Substitutions in a nanobody modelled against a DUF1223 domain-containing protein

The target was a DUF1223 domain-containing protein from Bacteroidota.

Target sequence: MILKNLFTVSAFTTLMFAASAFIHKEEMKKAEPAFPSENHGFAVMELFTSEGCSSCPPADELMGQIGKEYQNRPVYILSYHVDYWNRMGWKDRFSSAENSQRQQLYSRLLQSQTYTPQLVVNGKEEFVGSDRNSIENALQNVLSDAKNSSISLSANISHKTIDVSYKTAKTDPQNKLLISLIEKKSSTQVGGGENEGHHLQHWQIVHQQNLVSLKDNPEGSTNFKLPENFSPSNWEVIGFVQNLKTGKISGVSKTAIQ

Starting nanobody (VHH) and first template, numbered sequentially along the chain: EVQLVESGGGLVQPGGSLRLSCAASGFSIGFSFMSWVRQAPGKGLEWIGRINIGGNTKYNPSLESLVTISRDNSKNTLYLQMNSLRAEDTATYYCARLLMAVRGGTFYYLADVWGQGTTVTVSS

Co-folded model of the target and the binder:
């Protein structure tokens, strides 16, 4: 019953300063046909969401829309189901404490509140995950500017595991490689909580995640347990290199699972 | 580009009625908790009420008989109907988008987008 009466309004904290006031609309002229350019940018979009969160479904749907709209661009989407909504009348079957802990890392690094739906782009910028214009602005910036360090990934089924081999470009020894097992699409009929009776669709769901030190081993392997509902067309592996002290992501790639 | 703009304020006589509007852009109000808040001259913020995703409203008990919050999702607009207005209802009225945030295991509302406000003056 605390939610009903806990109304904290702090103009300093809640505004996130830039959110309330400032929009420059710049009319874009219809460009002439683009010439070939070296577009070596990338976007890693990390959504923190929950099936128990009533404001989260639009952000989940937007991940599907963005994935389709940017399918030919280096845009990588990962959806992390947090567990702290589970006590609100519906246990999210995709949730984990590890996903909530990853969000807590960003709350510290980015000096943000912990909330859903929260989207983090390239470990540097965060905003409400249902705000399409914020997404498009962030993508425009990072796709034109970020350099994608090389990551080689391959993933193969071996008995009851998915074996992932990786090789990274030379990088800062403090960087880590985060390798995630992704279910591309899934859905749930919600039977309780704030979304009771809704049919939710989810995209790019993080099921398992391995953290690999690159200090002495820029090349190696890891594995995941093969999911019971595995199918080659609906699962993939995404890996990205991140400095966990600053949040900076320096490279990303993905692979199908063979 | 997320923006809220209030309108409909002005001068009204005691006992009168007024409907305020809040136009949203850059997001859908149908998928957000939305709220009205007011600030009388020289006073702190006073919560009026909120509407959740399902359209259910909750109000400050002291104002419940005087106000109604509604929305039109097709126009992306939130409304505050106020009736039987009194001099003490003179204030700047704001709409806000609410997020549910968590700290130390406790949920709380975070107003992350505010409008600029519209001023209502109740005067004889």
């Amino acid at each position: 019953m605390i939610l009903k009466n806990l109304f904290t309004v702090s103009a300093f904290t809640t505004l996130m300063f830039a959110a309330s006031a400032f929009i420059h609309k710049e009319e874009m002229k219809k460009a002439e046909p683009a010439f070939p350019s070296e577009n070596h940018g990338f976007a890693v979009m990390e959504l923190f969401t929950s099936e128990g969160c009533s404001s989260c479904p639009p952000a989940d749907e937007l991940m599907g829309q963005i994935g389709k709209e940017y399918q030919n661009r280096p845009v990588y989407i990962l959806s992390y189901h947090v567990d702290y909504w589970n006590r609100m009348g519906w246990k999210d079957r995709f949730s984990s404490a590890e996903n909530s802990q990853r969000q807590q890392l960003y709350s510290r690094l980015l000096q943000s509140q912990t909330y859903t739906p929260q989207l983090v782009v390239n470990g540097k910028e965060e905003f409400v995950g249902s705000d399409r214009n914020s997404i498009e602005n962030a993508l425009q910036n990072v796709l034109s500017d970020a350099k994608n360090s090389s990551i080689s990934l391959s993933a193969n089924i071996s008995h009851k595991t998915i074996d992932v081999s990786y090789k990274t470009a030379k990088t800062d020894p403090q960087n880590k490689l985060l390798i995630s097992l992704i279910e591309k699409k899934s859905s749930t009929q919600v039977g309780g909580g704030e979304n009771e009776g809704h049919h939710l669709q989810h995209w790019q769901i993080v099921h398992q995640q391995n953290l690999v030190s690159l200090k002495d081993n820029p090349e190696g392997s890891t594995n995941f347990k093969l999911p019971e509902n595995f199918s080659p067309s609906n699962w993939e592996v995404i890996g990205f290199v991140q400095n966990l002290k600053t949040g900076k992501i320096s490279g990303v790639s993905k692979t199908a699972i063979q | 580009e997320v923006q809220l703009v209030e309108s409909g304020g002005g001068l009204v006589q005691p006992g009168g009625s007024l409907r305020l509007s809040c136009a949203a852009s850059g997001f859908s109000i149908g998928f957000s908790f939305m709220s009205w808040v007011r600030q009388a001259p020289g006073k702190g913020l006073e919560w009026i009420g909120r509407i959740n995703i399902g359209g259910n409203t909750k109000y400050n008990p002291s104002l419940e008989s005087l106000v109604t919050i509604s929305r039109d999702n097709s126009k992306n607009t939130l409304y505050l109907q106020m009736n039987s207005l009194r001099a003490e209802d003179t204030a700047t009225y704001y709409c806000a988008r609410l997020l549910m945030a968590v700290r130390g295991g406790t949920f709380y509302y975070l107003a992350d987008v505010w409008g600029q406000g519209t001023t209502v003056t109740v005067s004889s």

All structures and effects described here were computed from predictions of the interface, not measured.

1. The R97->D mutant was predicted to bind far worse than the template. In CDR3, R97 had formed a salt bridge with target D131 and rested against target V128, whereas the mutant could not be placed reliably on the target. Aspartate is shorter and reverses the charge, so it probably replaced an attraction with a repulsion. The template kept R97.

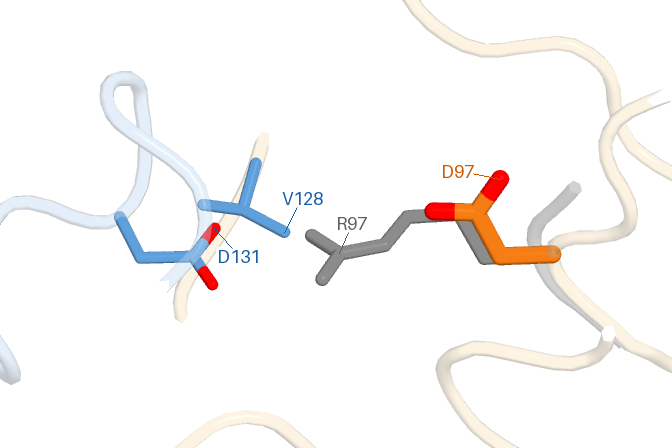
R97->D overlaid on the template pose, with the old side chain in gray, the new one in orange and target V128 and D131 in blue. These views use one predicted model apiece and draw its polar contacts as dashes; the discussion ignores those that don't recur across predictions.

2. R97->F + Y108->Q, both in CDR3, was strongly disfavored by the calculation and was not retained. No dependable binding mode emerged. Phenylalanine could in principle cover target V128, but it has no charge to pair with target D131. The second substitution removed the tyrosine that had hydrogen bonded to target Q113, so either change may have contributed.

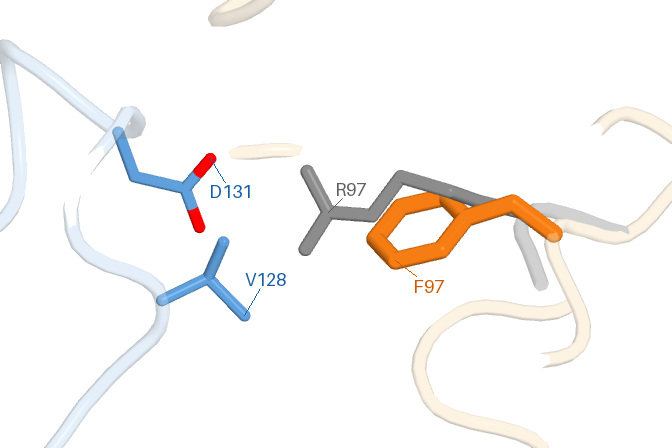
R97->F overlaid on the template pose, beside target V128 and D131.

3. With L98->V in CDR3, the nanobody ranked worse, and leucine stayed. L98 had made no persistent contact with the target, yet the mutant's placement was uncertain. Direct contacts did not explain this result, although a shorter, beta-branched side chain might have altered the loop between the contacting binder residues R97 and L99.

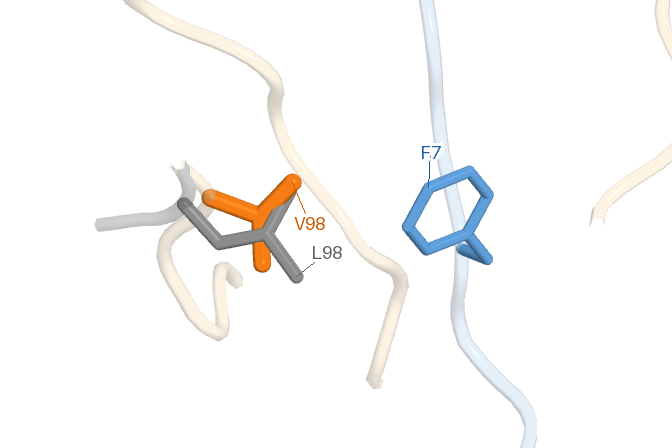
L98->V superimposed on the template pose, with target F7.

4. The modelled interaction became much weaker with V102->N, which was discarded. In CDR3, V102 had packed against target Y84 and T114, and its backbone had hydrogen bonded to that of T114. The mutant had no well-defined position on the target. Asparagine offers the same backbone groups, so the likelier cause was a polar amide at a site suited to nonpolar packing.

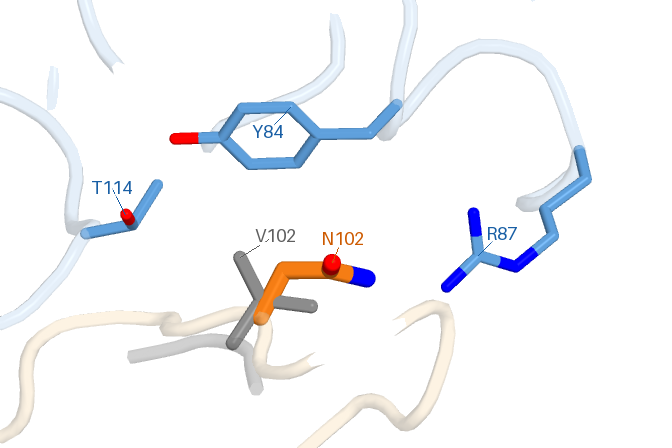
V102->N with target Y84, R87 and T114.

5. D112->S, late in CDR3, was expected to enhance affinity. Both side chains only grazed target V128, and the nanobody shifted its position, so no new contact accounted for the gain. Removing a negative charge may have helped near a surface bearing target D131, but this remained conjecture. The mutant became the template.

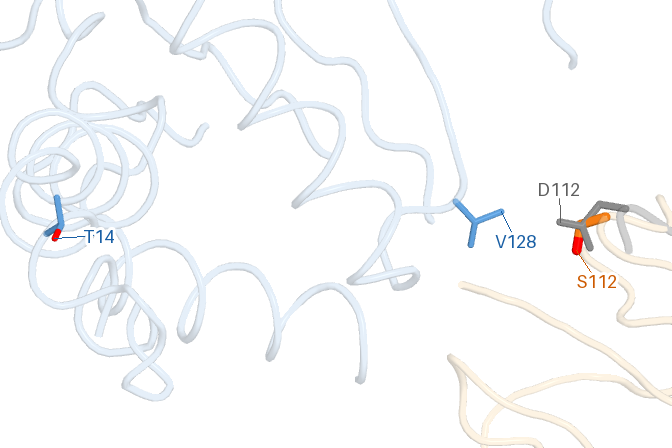
D112->S with target T14 and V128.

6. I53->L + L110->F ranked about level with the template. In CDR2, leucine lay against target S54 as isoleucine had. In CDR3, the phenylalanine kept the contact with target Q113 and also reached target Y115. The binder moved, and its W114 met target F7. This added packing brought no net predicted benefit, and neither substitution was carried forward.

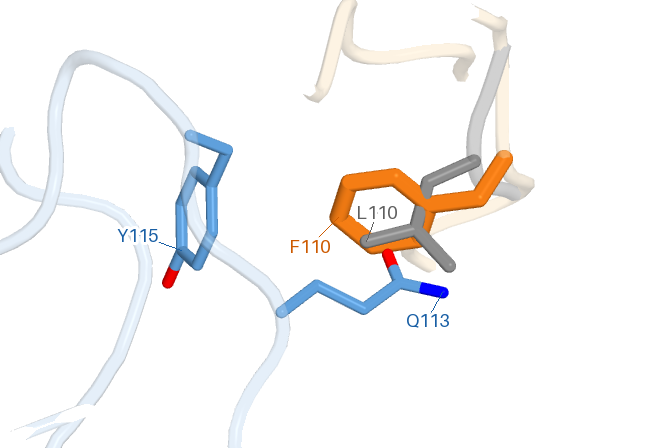
L110->F with target Q113 and Y115, the template binder overlaid on the mutant pose.

7. Predicted binding was essentially unchanged by I53->H + V102->L, and the template stood. Histidine touched target S54 and E194, hydrogen bonding to the former and to the backbone of the latter, while binder F31 gained contact with target P57. L102 preserved the packing on target Y84 and T114 and the backbone bond to T114, consistent with a preference for aliphatic side chains there. The cost of desolvating histidine may have offset its new bonds, or the two substitutions may have cancelled.

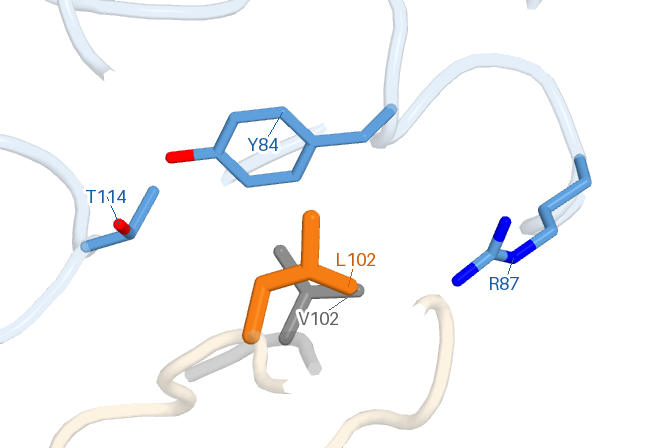
V102->L with target Y84, R87 and T114, the template binder overlaid on the mutant pose.

8. The calculation heavily disfavored L99->G. This CDR3 leucine had lain against target Y115 and V128, and without it no reliable complex was predicted. Glycine leaves no side chain to cover that hydrophobic surface and also makes a loop more flexible, both plausible reasons for the loss. L99 was retained.

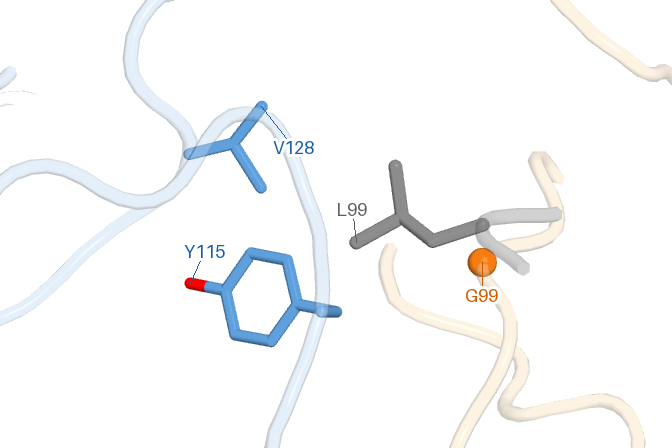
L99->G superimposed on the template pose, with target Y115 and V128.

9. S32->F, in CDR1, was predicted to bind better. Serine had made no lasting contact with the target, whereas phenylalanine settled against target S55 in a shifted pose. The large ring probably spanned a gap that serine could not, since even a polar target residue offers surface for packing. F32 joined S112 in the template.

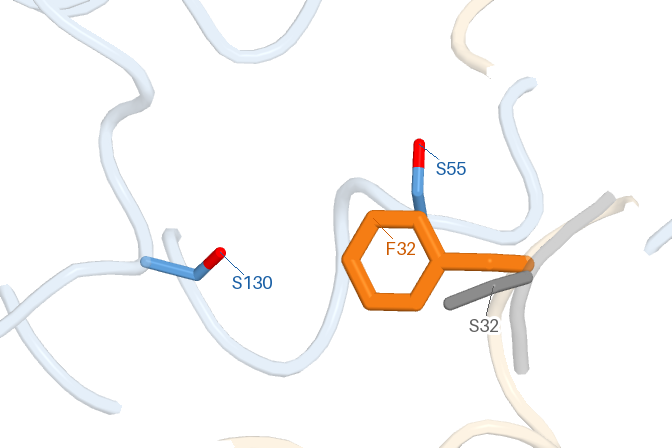
S32->F with target S55 and S130, the template binder overlaid on the mutant pose.

10. Y108->S + S112->D ranked far worse, and both substitutions were dropped. Y108 had leaned on target Q113 and hydrogen bonded to it, but serine kept no regular contact as the binder moved. Position 112 still only brushed target V128. Aspartate there had already ranked below serine, so the decline could not be assigned to the loss of the tyrosine alone.

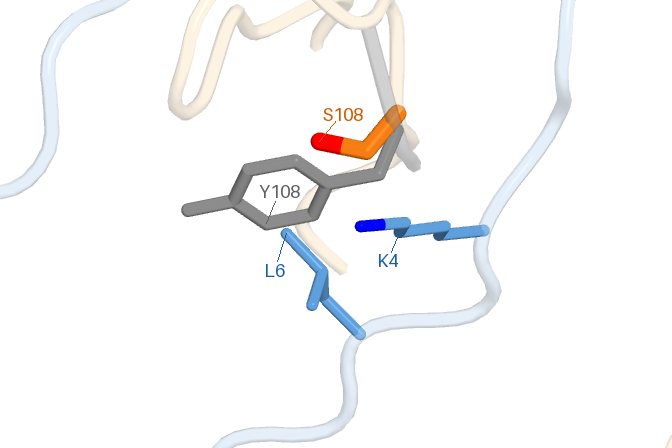
Y108->S with target K4 and L6, the template binder overlaid on the mutant pose.

11. With G30->S + F33->Y in CDR1, the modelled interaction grew stronger. Position 30 had no consistent target contact before or after. Y33 kept the ring packing against target E194 and added a hydrogen bond to it, as a phenolic hydroxyl is well suited to do. That bond was a plausible contributor, but the pose shifted, serine may have restrained the loop, and neither substitution was tested alone. Both entered the template.

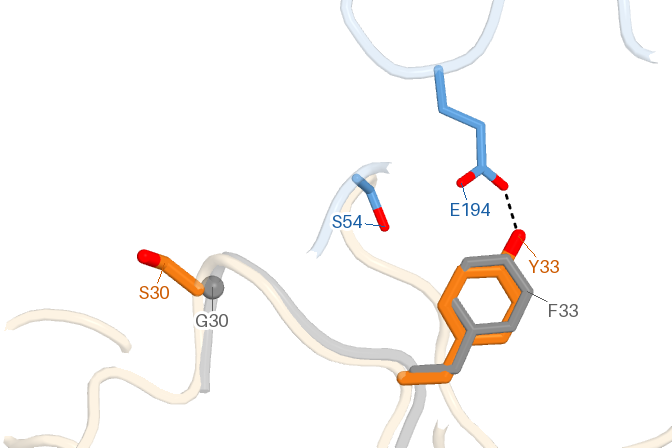
G30->S + F33->Y with target S54 and E194.

12. G105->Y was neither favored nor disfavored by the calculation. Although the pose changed, this CDR3 position kept its backbone hydrogen bond to target R87, and the ring added no contact. An interaction made through the main chain would explain why such different residues performed alike. The template kept glycine.

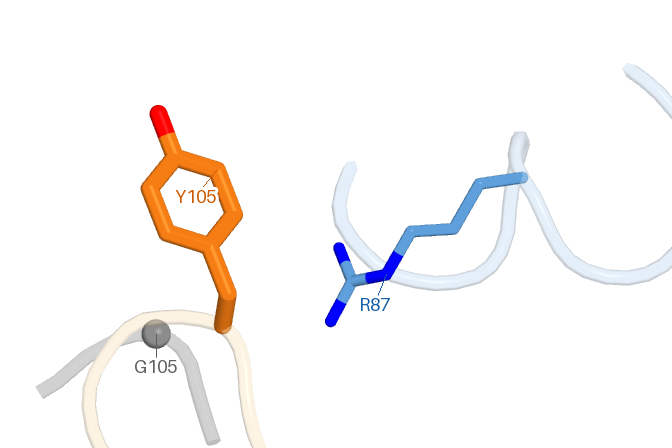
G105->Y with target R87, the template binder overlaid on the mutant pose.

13. F32->Y was expected to leave affinity about the same and was not adopted. In an adjusted pose, tyrosine still lay against target S55 and also hydrogen bonded to target S130. The shared ring appeared to supply the advantage over serine, while the new bond perhaps only replaced one that the hydroxyl would otherwise make with water.

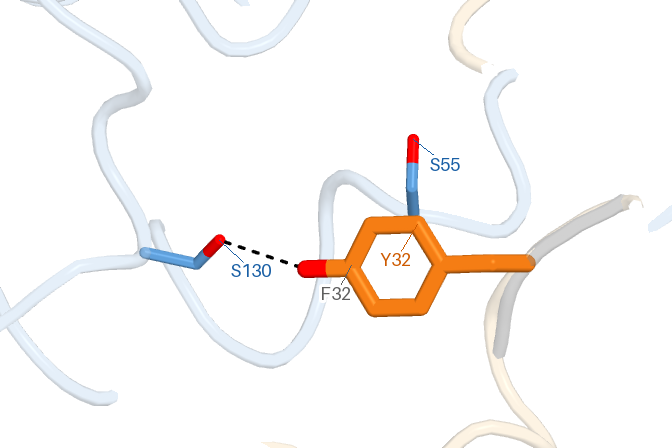
F32->Y with target S55 and S130, the template binder overlaid on the mutant pose.

14. A large reduction in affinity was expected from F31->L in CDR1. Leucine still touched target P58, but the main-chain hydrogen bond between position 31 and target S55 disappeared. The binder shifted, and its Y33 no longer packed against target E194. These wider losses suggested that the phenylalanine ring helped to seat the whole loop, and F31 remained in the template.

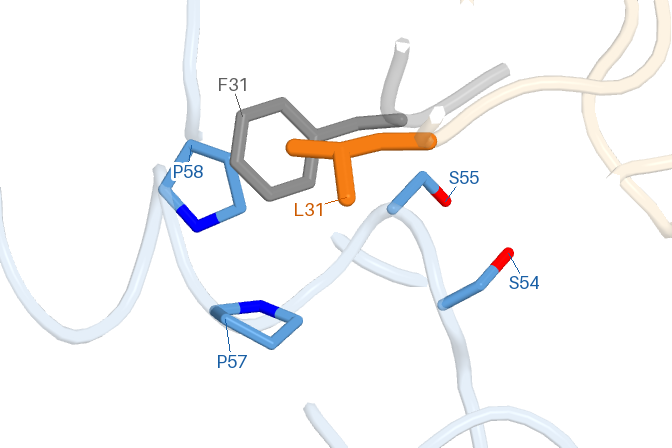
F31->L with target S54, S55, P57 and P58.

15. The F107->E mutant was predicted to bind much worse and was set aside. In CDR3, F107 had nestled among target Y84, W85, R87 and M88, whereas glutamate held no stable contact in the altered pose. Despite the positive charge of target R87, this largely aromatic and nonpolar patch appeared to suit a ring far better than a carboxylate, which is costly to bury.

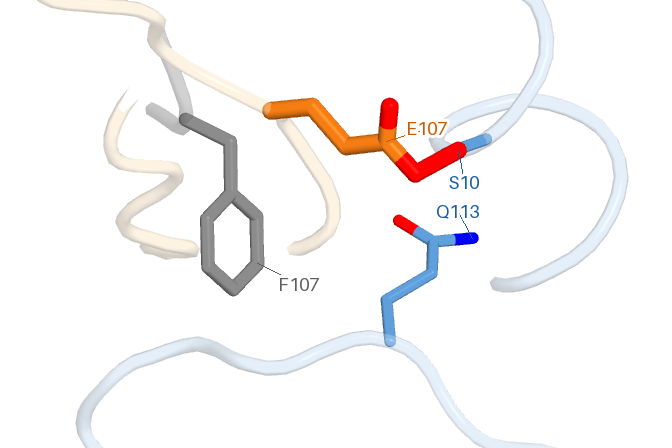
F107->E with target S10 and Q113, the template binder overlaid on the mutant pose.

16. I53->T ranked about the same as the template, which was kept. The binder moved, and the smaller threonine only skimmed target S54, against which isoleucine had packed. Together with the double mutants carrying leucine or histidine here, this suggested that the predicted interaction depended little on this CDR2 side chain.

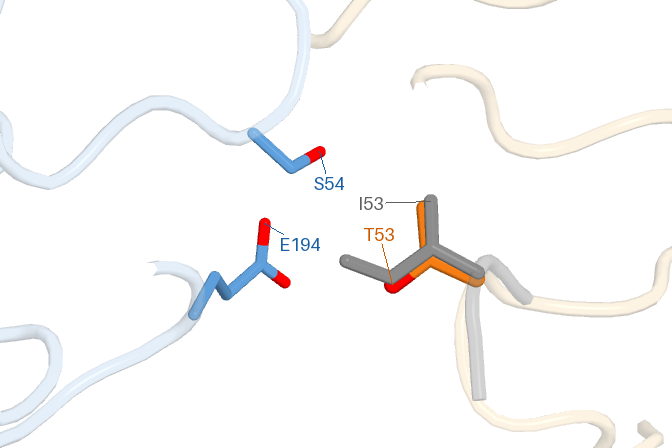
I53->T with target S54 and E194.

The best design overall carried G30->S + S32->F + F33->Y + D112->S. It ranked far better than the starting nanobody, and its interface was predicted with confidence.

Final sequence: EVQLVESGGGLVQPGGSLRLSCAASGFSISFFYMSWVRQAPGKGLEWIGRINIGGNTKYNPSLESLVTISRDNSKNTLYLQMNSLRAEDTATYYCARLLMAVRGGTFYYLASVWGQGTTVTVSS

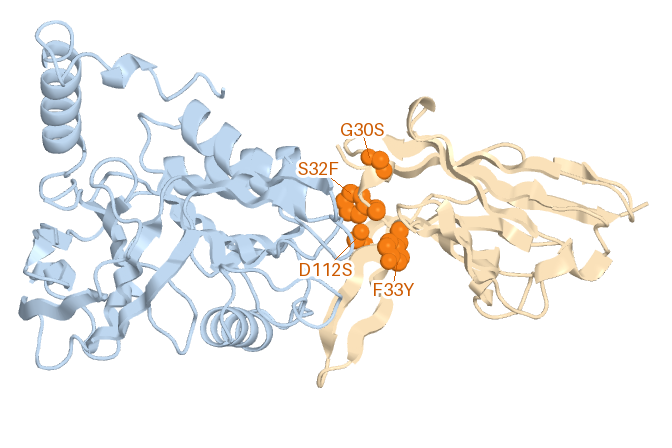
The final complex, with the target in pale blue, the binder in pale orange and the side chains that differ from the start as orange spheres.

The predictions favored a binder that engaged this target mainly through CDR3 and CDR1. In CDR3, they favored a positively charged R97 opposite target D131, a hydrophobic L99 on target Y115 and V128, an aliphatic residue at 102 beside target Y84 and T114, and an aromatic F107 against target Y84, W85, R87 and M88. Y108, bonded to target Q113, was probably useful, though it was never changed alone. Leucine was preferred to valine at binder position 98, and serine to aspartate at 112, for reasons the contacts did not reveal.

In CDR1, the calculation favored F31 on target P58, an aromatic ring at 32 on target S55, and the combination of S30 with Y33, which bonded to target E194. Binder positions 53 and 105 tolerated the replacements tried, and extra contacts did not by themselves ensure a better rank. The changes to avoid, according to the predictions, were acidic residues at binder positions 97, 107 and 112, a polar amide at 102, removal of the side chain at 99 and loss of the ring at 31.